# Swaps in a nanobody against a Bacteroidota AP2/ERF domain-containing protein

The starting design is a 117-residue nanobody, modelled against a helix and a neighbouring strand of an AP2/ERF domain-containing protein from Bacteroidota. The target sequence may cover just one domain of that protein.

Target: MEKKGRPATKPPTLKEGFYLEVRSKGSSTGVKIRRDTKAEMEFAVRQYEKSKTVTYLGEVKAGRWVDGKNAGKKT

Starting design: QVQLVESGGGLVQPGGSLRLSCAASRSISIFYKIGWYRQAPGKERESVASHIVGRSPNYADSVKGRFTISRDNAKNTVYLQMNSLKPEDTAVYYCTTKGFFESEPSWGQGTQVTVSS

The predicted pose of the binder on its target:
């Protein structure tokens, strides 16, 4: 078995799903949280918003943001 | 499901300023759109200012340059700064928000603004 010696490296694209940024109050940085479904994301929003600052980034489909803060952008 | 309470309205002389506040019962950082509408007696309710997250604010032509929509996420509050007020700005002002996961917008009960000598 041989290996091709020139693999192409693409920038990573985000996995399809729903994304939320979760940030501690006063922090300039946060963590991205992903969920498979809209219902799971809505639940996550309600849990995190109790103690954190949350921002709904959007749903990623086919390498694009289809809604949310990032709507219309490529990932 | 989101409760919105407006405040800051009142009587002001022409040329004066007011800042309206809209306190929300949930984090405002989950709102897709925030906005202000107004309704004067005998007129249809009209959009005054709106802000879709990730976009520039949008204003009615009649208020451009005089009104500014803003928000303070730490206080869960949306603002409308109203400068150079005119008698034709007299109306009830309503705060509105629409979350990413809600099918219908939420509305406050309104605050009266009266511009009169």
């Amino acid at each position: 078995m041989e290996k091709k010696g020139r693999p192409a490296t693409k920038p990573p694209t985000l996995k399809e799903g729903f994304y939320l940024e979760v940030r501690s109050k006063g922090s300039s940085t946060g963590v991205k949280i992903r969920r498979d479904t809209k219902a799971e994301m809505e639940f996550a929003v309600r849990q995190y918003e109790k103690s954190k600052t949350v921002t709904y980034l959007g749903e990623v489909k086919a390498g694009r943001w289809v809604d949310g803060k990032n709507a219309g952008k490529k990932t | 499901q989101v409760q919105l309470v407006e405040s800051g309205g009142g009587l002001v002389q022409p040329g004066g300023s007011l800042r309206l506040s809209c306190a929300a019962s949930r984090s405002i950082s989950i709102f897709y759109k925030i906005g202000w509408y107004r309704q004067a007696p005998g007129k249809e309710r009209e959009s005054v200012a709106s802000h879709i997250v990730g976009r520039s604010p949008n204003y009615a032509d009649s208020v451009k340059g005089r009104f500014t929509i803003s928000r303070d996420n730490a206080k869960n509050t949306v603002y409308l700064q109203m400068n150079s007020l005119k008698p034709e700005d007299t109306a009830v002002y309503y705060c509105t928000t629409k979350g990413f996961f809600e099918s219908e917008p939420s509305w406050g009960q309104g605050t009266q603004v009266t511009v009169s000598s």

Residues are numbered sequentially along each chain, without an antibody numbering scheme. Every structure and outcome here is a computer prediction, and no binding has been measured.

In the nanobody's CDR1, Arg26 forms a salt bridge with the target's Glu49, Ser29 hydrogen-bonds to the backbone of its Val54, and Ile30 rests on its Val45. From CDR2, Val53 touches the target's Lys69. From CDR3, Phe100 meets the target's Tyr56 and Gly68, while Phe101 lies along the helix.

Each mutant is compared with the template, the best design so far. Swapped residues always belong to the nanobody.

## Tyrosine in place of Arg26, arginine in place of Ile30, serine in place of Phe101

What happens when three contact residues change together? Arg26 pairs with the target's Glu49, close to its like-charged Arg46. Ile30 touches the target's Val45, and Phe101 covers its Lys38, Met41, Glu42, Val45 and Tyr56.

The mutant ranks worse, and the model cannot place it reliably. Losing a salt bridge and two nonpolar contacts could explain this, though no one swap can be blamed.

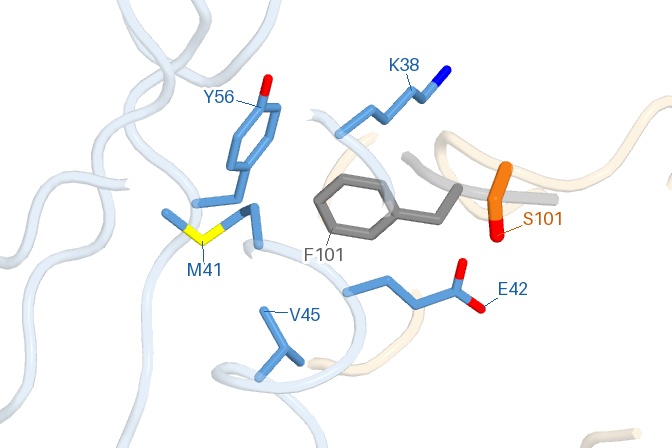
Serine (orange) in place of Phe101 (gray) is overlaid on the template's pose, with the target's Lys38, Met41, Glu42, Val45 and Tyr56 in blue. Only one of the repeated predictions is pictured each time, with dashes for its possible hydrogen bonds; the discussion ignores those that don't recur across predictions.

## Leucine in place of Arg26, asparagine in place of Phe101

Can a nonpolar residue take over from Arg26, at the target's Glu49, while an amide takes over from Phe101 on the helix?

The pair ranks worse, with no dependable pose. Leucine cannot form a salt bridge and asparagine offers little nonpolar surface, so either may be responsible.

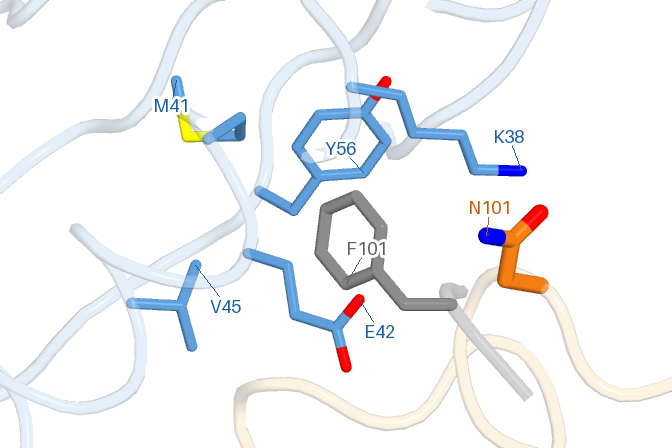
Asparagine in place of Phe101 is overlaid on the template's pose, beside the target's Lys38, Met41, Glu42, Val45 and Tyr56.

## Isoleucine in place of Tyr32

Does it matter if CDR1's Tyr32, which has no consistent target contact, becomes smaller and aliphatic?

The ranking is about level, so the template stays. Ile32 makes no consistent contact either, although the nanobody's Val53 now touches the target's Gly68. In this pose, position 32 seems to contribute little.

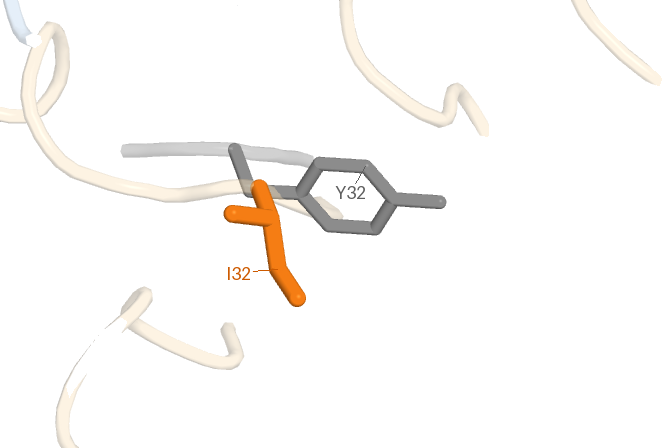
Isoleucine in place of Tyr32 is shown, with no target residue near enough to draw.

## Tryptophan in place of Arg26, isoleucine in place of Phe101

How do two hydrophobic replacements fare? Arg26 supplies the charge opposite the target's Glu49, and Phe101 spreads a flat ring over the target's helix.

This mutant ranks worse, and its placement is uncertain. Isoleucine may not cover what a ring covers, but the missing charge at 26 is an equally plausible cause.

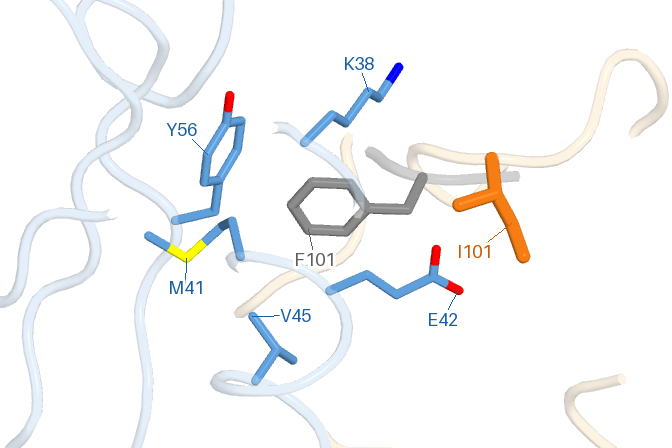
Isoleucine in place of Phe101 is overlaid on the template's pose, beside the target's Lys38, Met41, Glu42, Val45 and Tyr56.

## Glutamate in place of Ser29, arginine in place of Ile30, glutamate in place of Gly54

What do three added charges do? Ser29 bonds to the backbone of the target's Val54, Ile30 sits on its Val45, and Gly54, in CDR2, only grazes its Lys69.

They rank worse together and leave no convincing pose. Glutamate cannot donate serine's hydrogen bond, and arginine brings charge to a nonpolar contact, but their effects cannot be separated from that of the CDR2 swap.

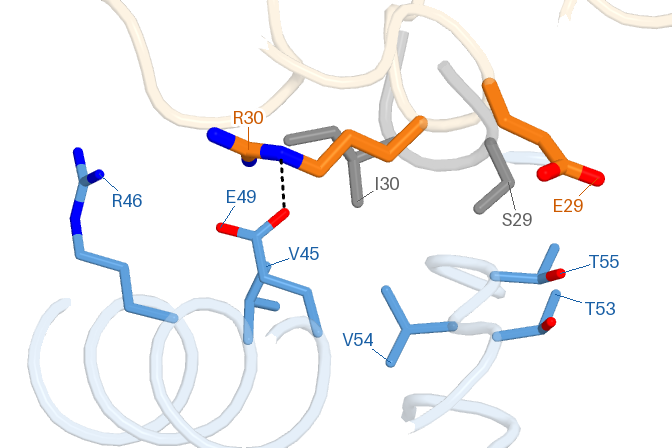
Arginine in place of Ile30 and glutamate in place of Ser29 appear with the target's Val45, Arg46, Glu49, Thr53, Val54 and Thr55.

## Lysine in place of Arg26

Is one positive side chain as good as another opposite the target's Glu49, where Arg26 makes its salt bridge?

Lysine ranks worse, and the model finds no settled pose. Charge alone appears insufficient here: arginine's reach and its several hydrogen-bond donors may matter. That would also fit the mutants carrying tyrosine, leucine or tryptophan at 26.

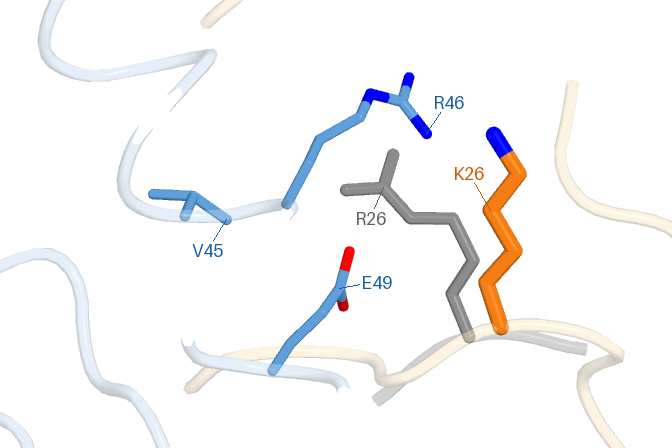
Lysine in place of Arg26 is overlaid on the template's pose, near the target's Val45, Arg46 and Glu49.

## Threonine in place of Ile30, isoleucine in place of Tyr32, arginine in place of Gly99

What follows from trimming two CDR1 side chains and adding a long one to CDR3? Ile30 touches the target's Val45, while Tyr32 and Gly99 have no regular partners.

The mutant ranks far better and becomes the template, carrying all three swaps forward. The pose shifts. Arg99 forms a salt bridge with the target's Glu49, near its Arg46, while Thr30 meets its Val54 and Ile32 its Tyr56.

Along the target's strand, the nanobody's Ser27 now bonds to the Val54 backbone as Ser29 lets go of it. Ser29 instead rests on the target's Thr55 and makes a backbone-to-backbone hydrogen bond with its Tyr56. The nanobody's Arg26 moves away from the target's Arg46, and Phe100 leaves the target's Gly68.

The new salt bridge and strand pairing probably help, but the credit belongs to the group. Ile32 alone made no clear difference earlier.

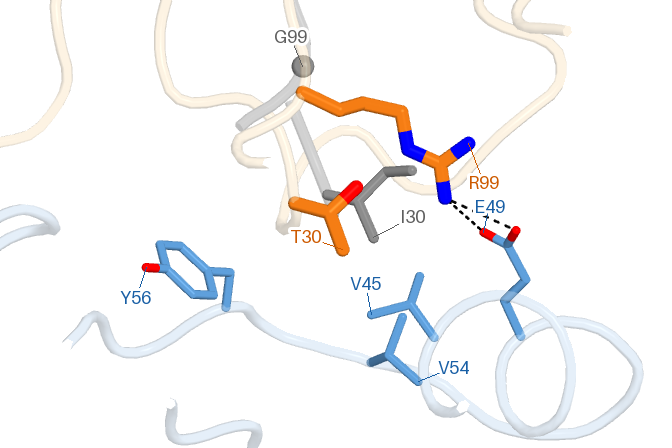
Threonine in place of Ile30 and arginine in place of Gly99 appear with the target's Val45, Glu49, Val54 and Tyr56.

## Leucine in place of Gly54, histidine in place of Phe101

Does the new pose accept a larger CDR2 residue and a different CDR3 ring? Gly54 brushes the target's Gly68 and Lys69, and Phe101 now lies on its Lys38, Glu42, Val45 and Arg46.

The result ranks far worse, without a trustworthy pose. Histidine's smaller, more polar ring may pack poorly, or leucine may strain a loop built around glycine.

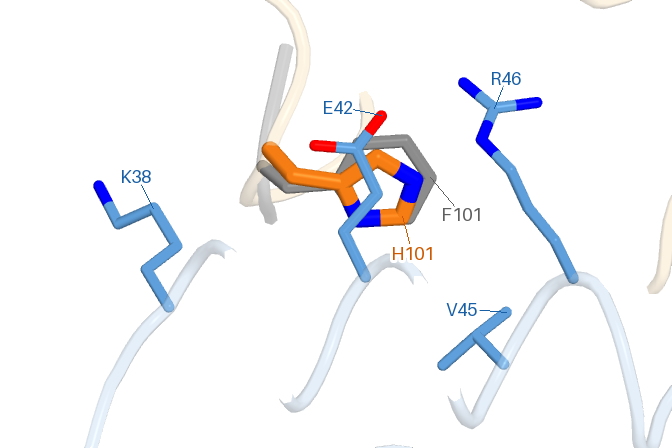
Histidine in place of Phe101 is overlaid on the template's pose, beside the target's Lys38, Glu42, Val45 and Arg46.

## Serine in place of Phe31

What is the effect of removing a CDR1 ring that has no lasting contact with the target?

Serine ranks better and joins the template. It has no lasting contact either, so the contacts do not explain the gain. An effect on the loop's shape is possible.

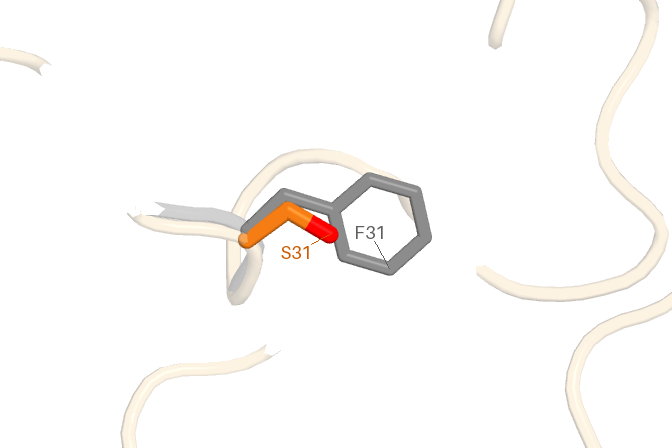
Serine in place of Phe31 is shown, with no target residue within drawing range.

## Valine in place of Ser29

Can a small nonpolar residue do Ser29's work? In this template, the serine again bonds to the backbone of the target's Val54, besides touching its Thr55 and pairing backbones with its Tyr56.

Valine ranks far worse, and the pose becomes unreliable. It lacks the hydroxyl, and its branched side chain may crowd the strand pairing. Both ideas would also fit the earlier mutant with a larger glutamate here.

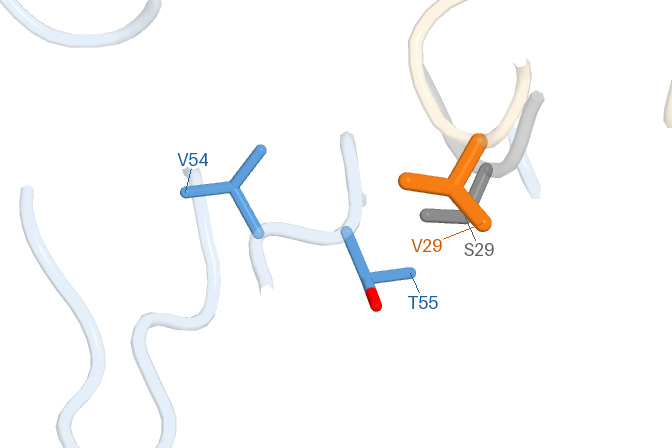
Valine in place of Ser29 appears with the target's Val54 and Thr55.

## Aspartate in place of Ser29, tyrosine in place of Phe100

How do two modest increases in polarity play out? Ser29 holds the target's strand from Val54 to Tyr56, and Phe100 nestles among its Lys38, Met41, Val45 and Tyr56.

The mutant ranks far worse. The nanobody shifts, leaving Asp29 just grazing the target's Lys69 and Tyr100 against its Phe18, Lys38 and Asp67. Phe101 gains the target's Tyr56, but Thr30, Ile32 and Val53 lose their contacts with its Val54, Tyr56 and Gly68, respectively. Losing the serine's hold is a likely cause, although tyrosine's hydroxyl may also suit the nonpolar patch poorly.

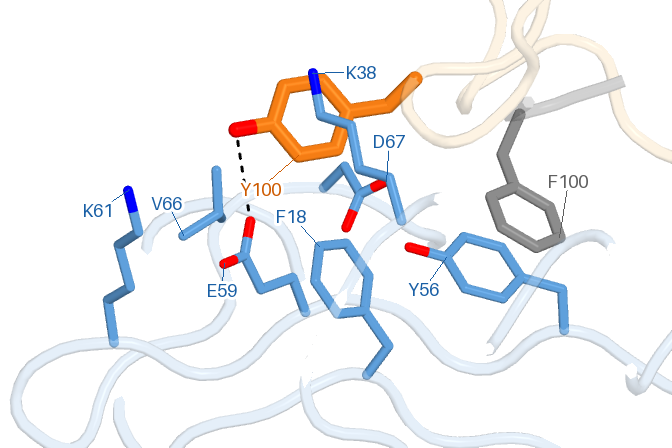
Tyrosine in place of Phe100 appears with the target's Phe18, Lys38, Tyr56, Glu59, Lys61, Val66 and Asp67.

## Valine in place of Ile28, glutamine in place of Lys98

Do swaps in CDR1 and CDR3 register when neither old residue consistently touches the target?

This pair ranks better, and both swaps enter the template. Neither new residue makes a steady contact, but the nanobody's Ser27 gains side-chain and backbone hydrogen bonds to the target's Glu49, while Thr30 leaves the target's Val54. A small adjustment of the loops may be the reason, and either swap could cause it.

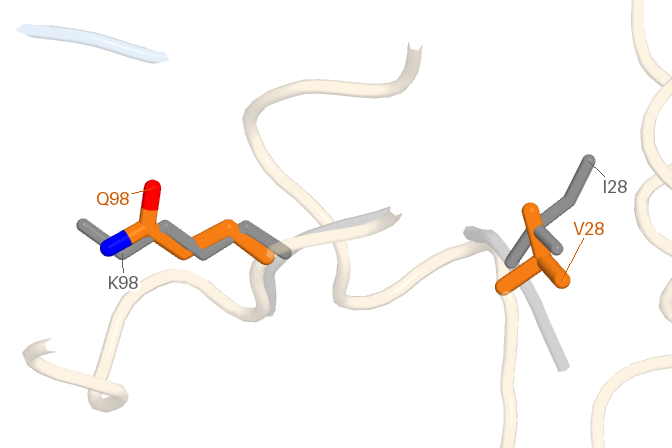
Valine in place of Ile28 and glutamine in place of Lys98 are shown, with no target residue near enough to draw.

## Arginine in place of Ser27, tyrosine in place of Arg99, leucine in place of Phe100

Can the arginine move from CDR3 to CDR1 while a ring gives way to leucine? Ser27 and Arg99 both engage the target's Glu49, and Phe100 sits between its helix and Tyr56.

The combination ranks far worse and yields no credible pose. Both of these Glu49 partners change along with a central packing residue, so several causes are plausible.

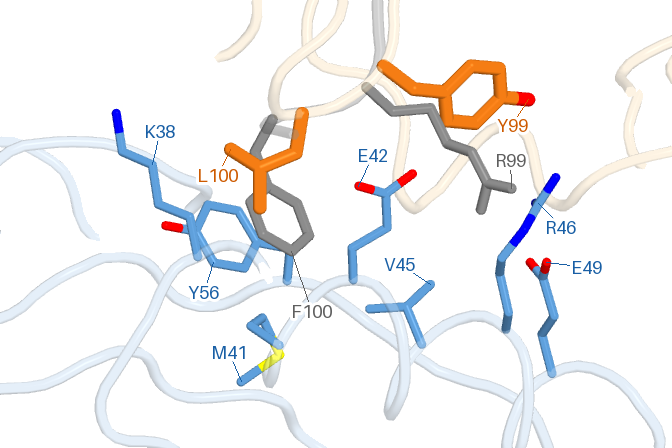
Leucine in place of Phe100 and tyrosine in place of Arg99 appear with the target's Lys38, Met41, Glu42, Val45, Arg46, Glu49 and Tyr56.

## Lysine in place of Phe101

What does a positive charge do where Phe101 touches the target's Lys38, Glu42, Val45 and Arg46?

On its own, this swap ranks far worse, and the model cannot settle on a pose. Lysine might pair with the target's Glu42, but would sit near two positive residues and give up the ring's broad surface. Loss of that large nonpolar ring is common to every mutant at 101.

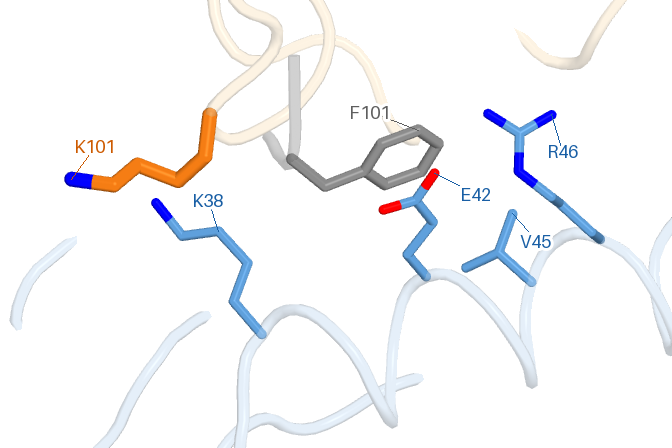
Lysine in place of Phe101 is overlaid on the template's pose, beside the target's Lys38, Glu42, Val45 and Arg46.

## Leucine in place of Ile32

Does the branching of the side chain matter where Ile32 leans on the target's Tyr56?

The two rank about the same, and the template keeps isoleucine. Leucine retains that contact and also reaches the target's Asp67. Either aliphatic shape seems adequate.

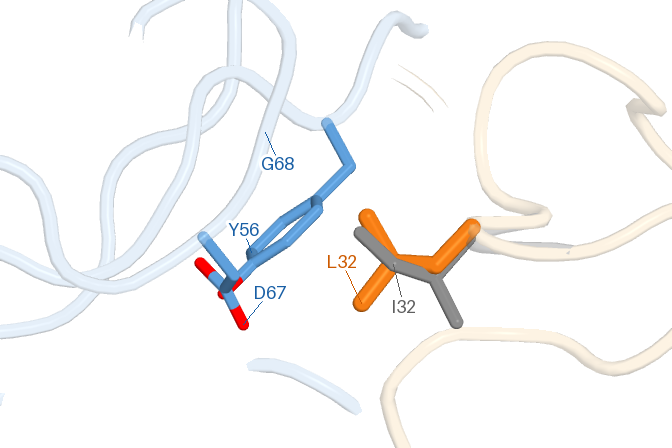
Leucine in place of Ile32 appears with the target's Tyr56, Asp67 and Gly68.

## Threonine in place of Ser27, glycine in place of Phe100

What comes of adding a methyl group in CDR1 and removing a side chain in CDR3? Ser27 bonds to the target's Glu49, and Phe100 contacts its Lys38, Met41, Val45 and Tyr56.

The mutant ranks far worse, with its placement in doubt. The gap left by the ring is the likelier cause, since threonine keeps a hydroxyl, but neither swap is tested alone.

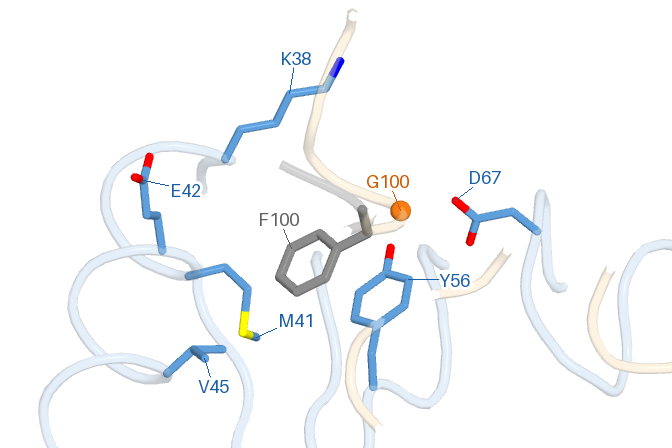
Glycine in place of Phe100 appears with the target's Lys38, Met41, Glu42, Val45, Tyr56 and Asp67.

## The final design and what the predictions favor

The best design is the template carrying Val28, Thr30, Ser31, Ile32, Gln98 and Arg99. It ranks far better than the start, and its interface is predicted with confidence.

Final design: QVQLVESGGGLVQPGGSLRLSCAASRSVSTSIKIGWYRQAPGKERESVASHIVGRSPNYADSVKGRFTISRDNAKNTVYLQMNSLKPEDTAVYYCTTQRFFESEPSWGQGTQVTVSS

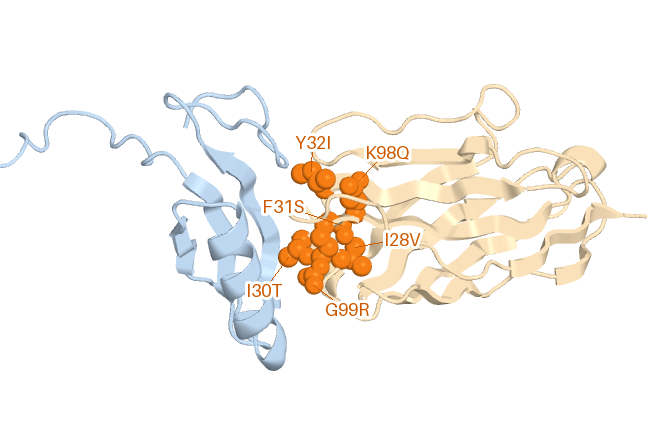
The final complex shows the target in pale blue and the nanobody in pale orange, with orange spheres for side chains that differ from the start.

Against the target's helix, the predictions favor two phenylalanines in CDR3. Phe100 bridges the target's Lys38, Met41, Val45 and Tyr56, while Phe101 covers its Lys38, Glu42, Val45 and Arg46. The evidence is firmer for 101, since 100 never changes alone.

Along the target's strand, they favor a small hydrogen-bond donor, Ser29, and isoleucine or leucine at 32 against the target's Tyr56. For the target's Glu49, they favor Arg99 and Ser27, despite the target's Arg46 nearby. Thr30 on the target's Val45 and Val53 on its Gly68 and Lys69 complete the interface. Outside these contacts, Ser31 and the pairing of Val28 with Gln98 are preferred.

The predictions argue against giving up either phenylalanine, putting a branched or acidic residue at 29, or removing the partners of the target's Glu49. They also argue for caution with Arg26, where even lysine ranks worse in the starting pose, although that arginine is not among the final design's contacts.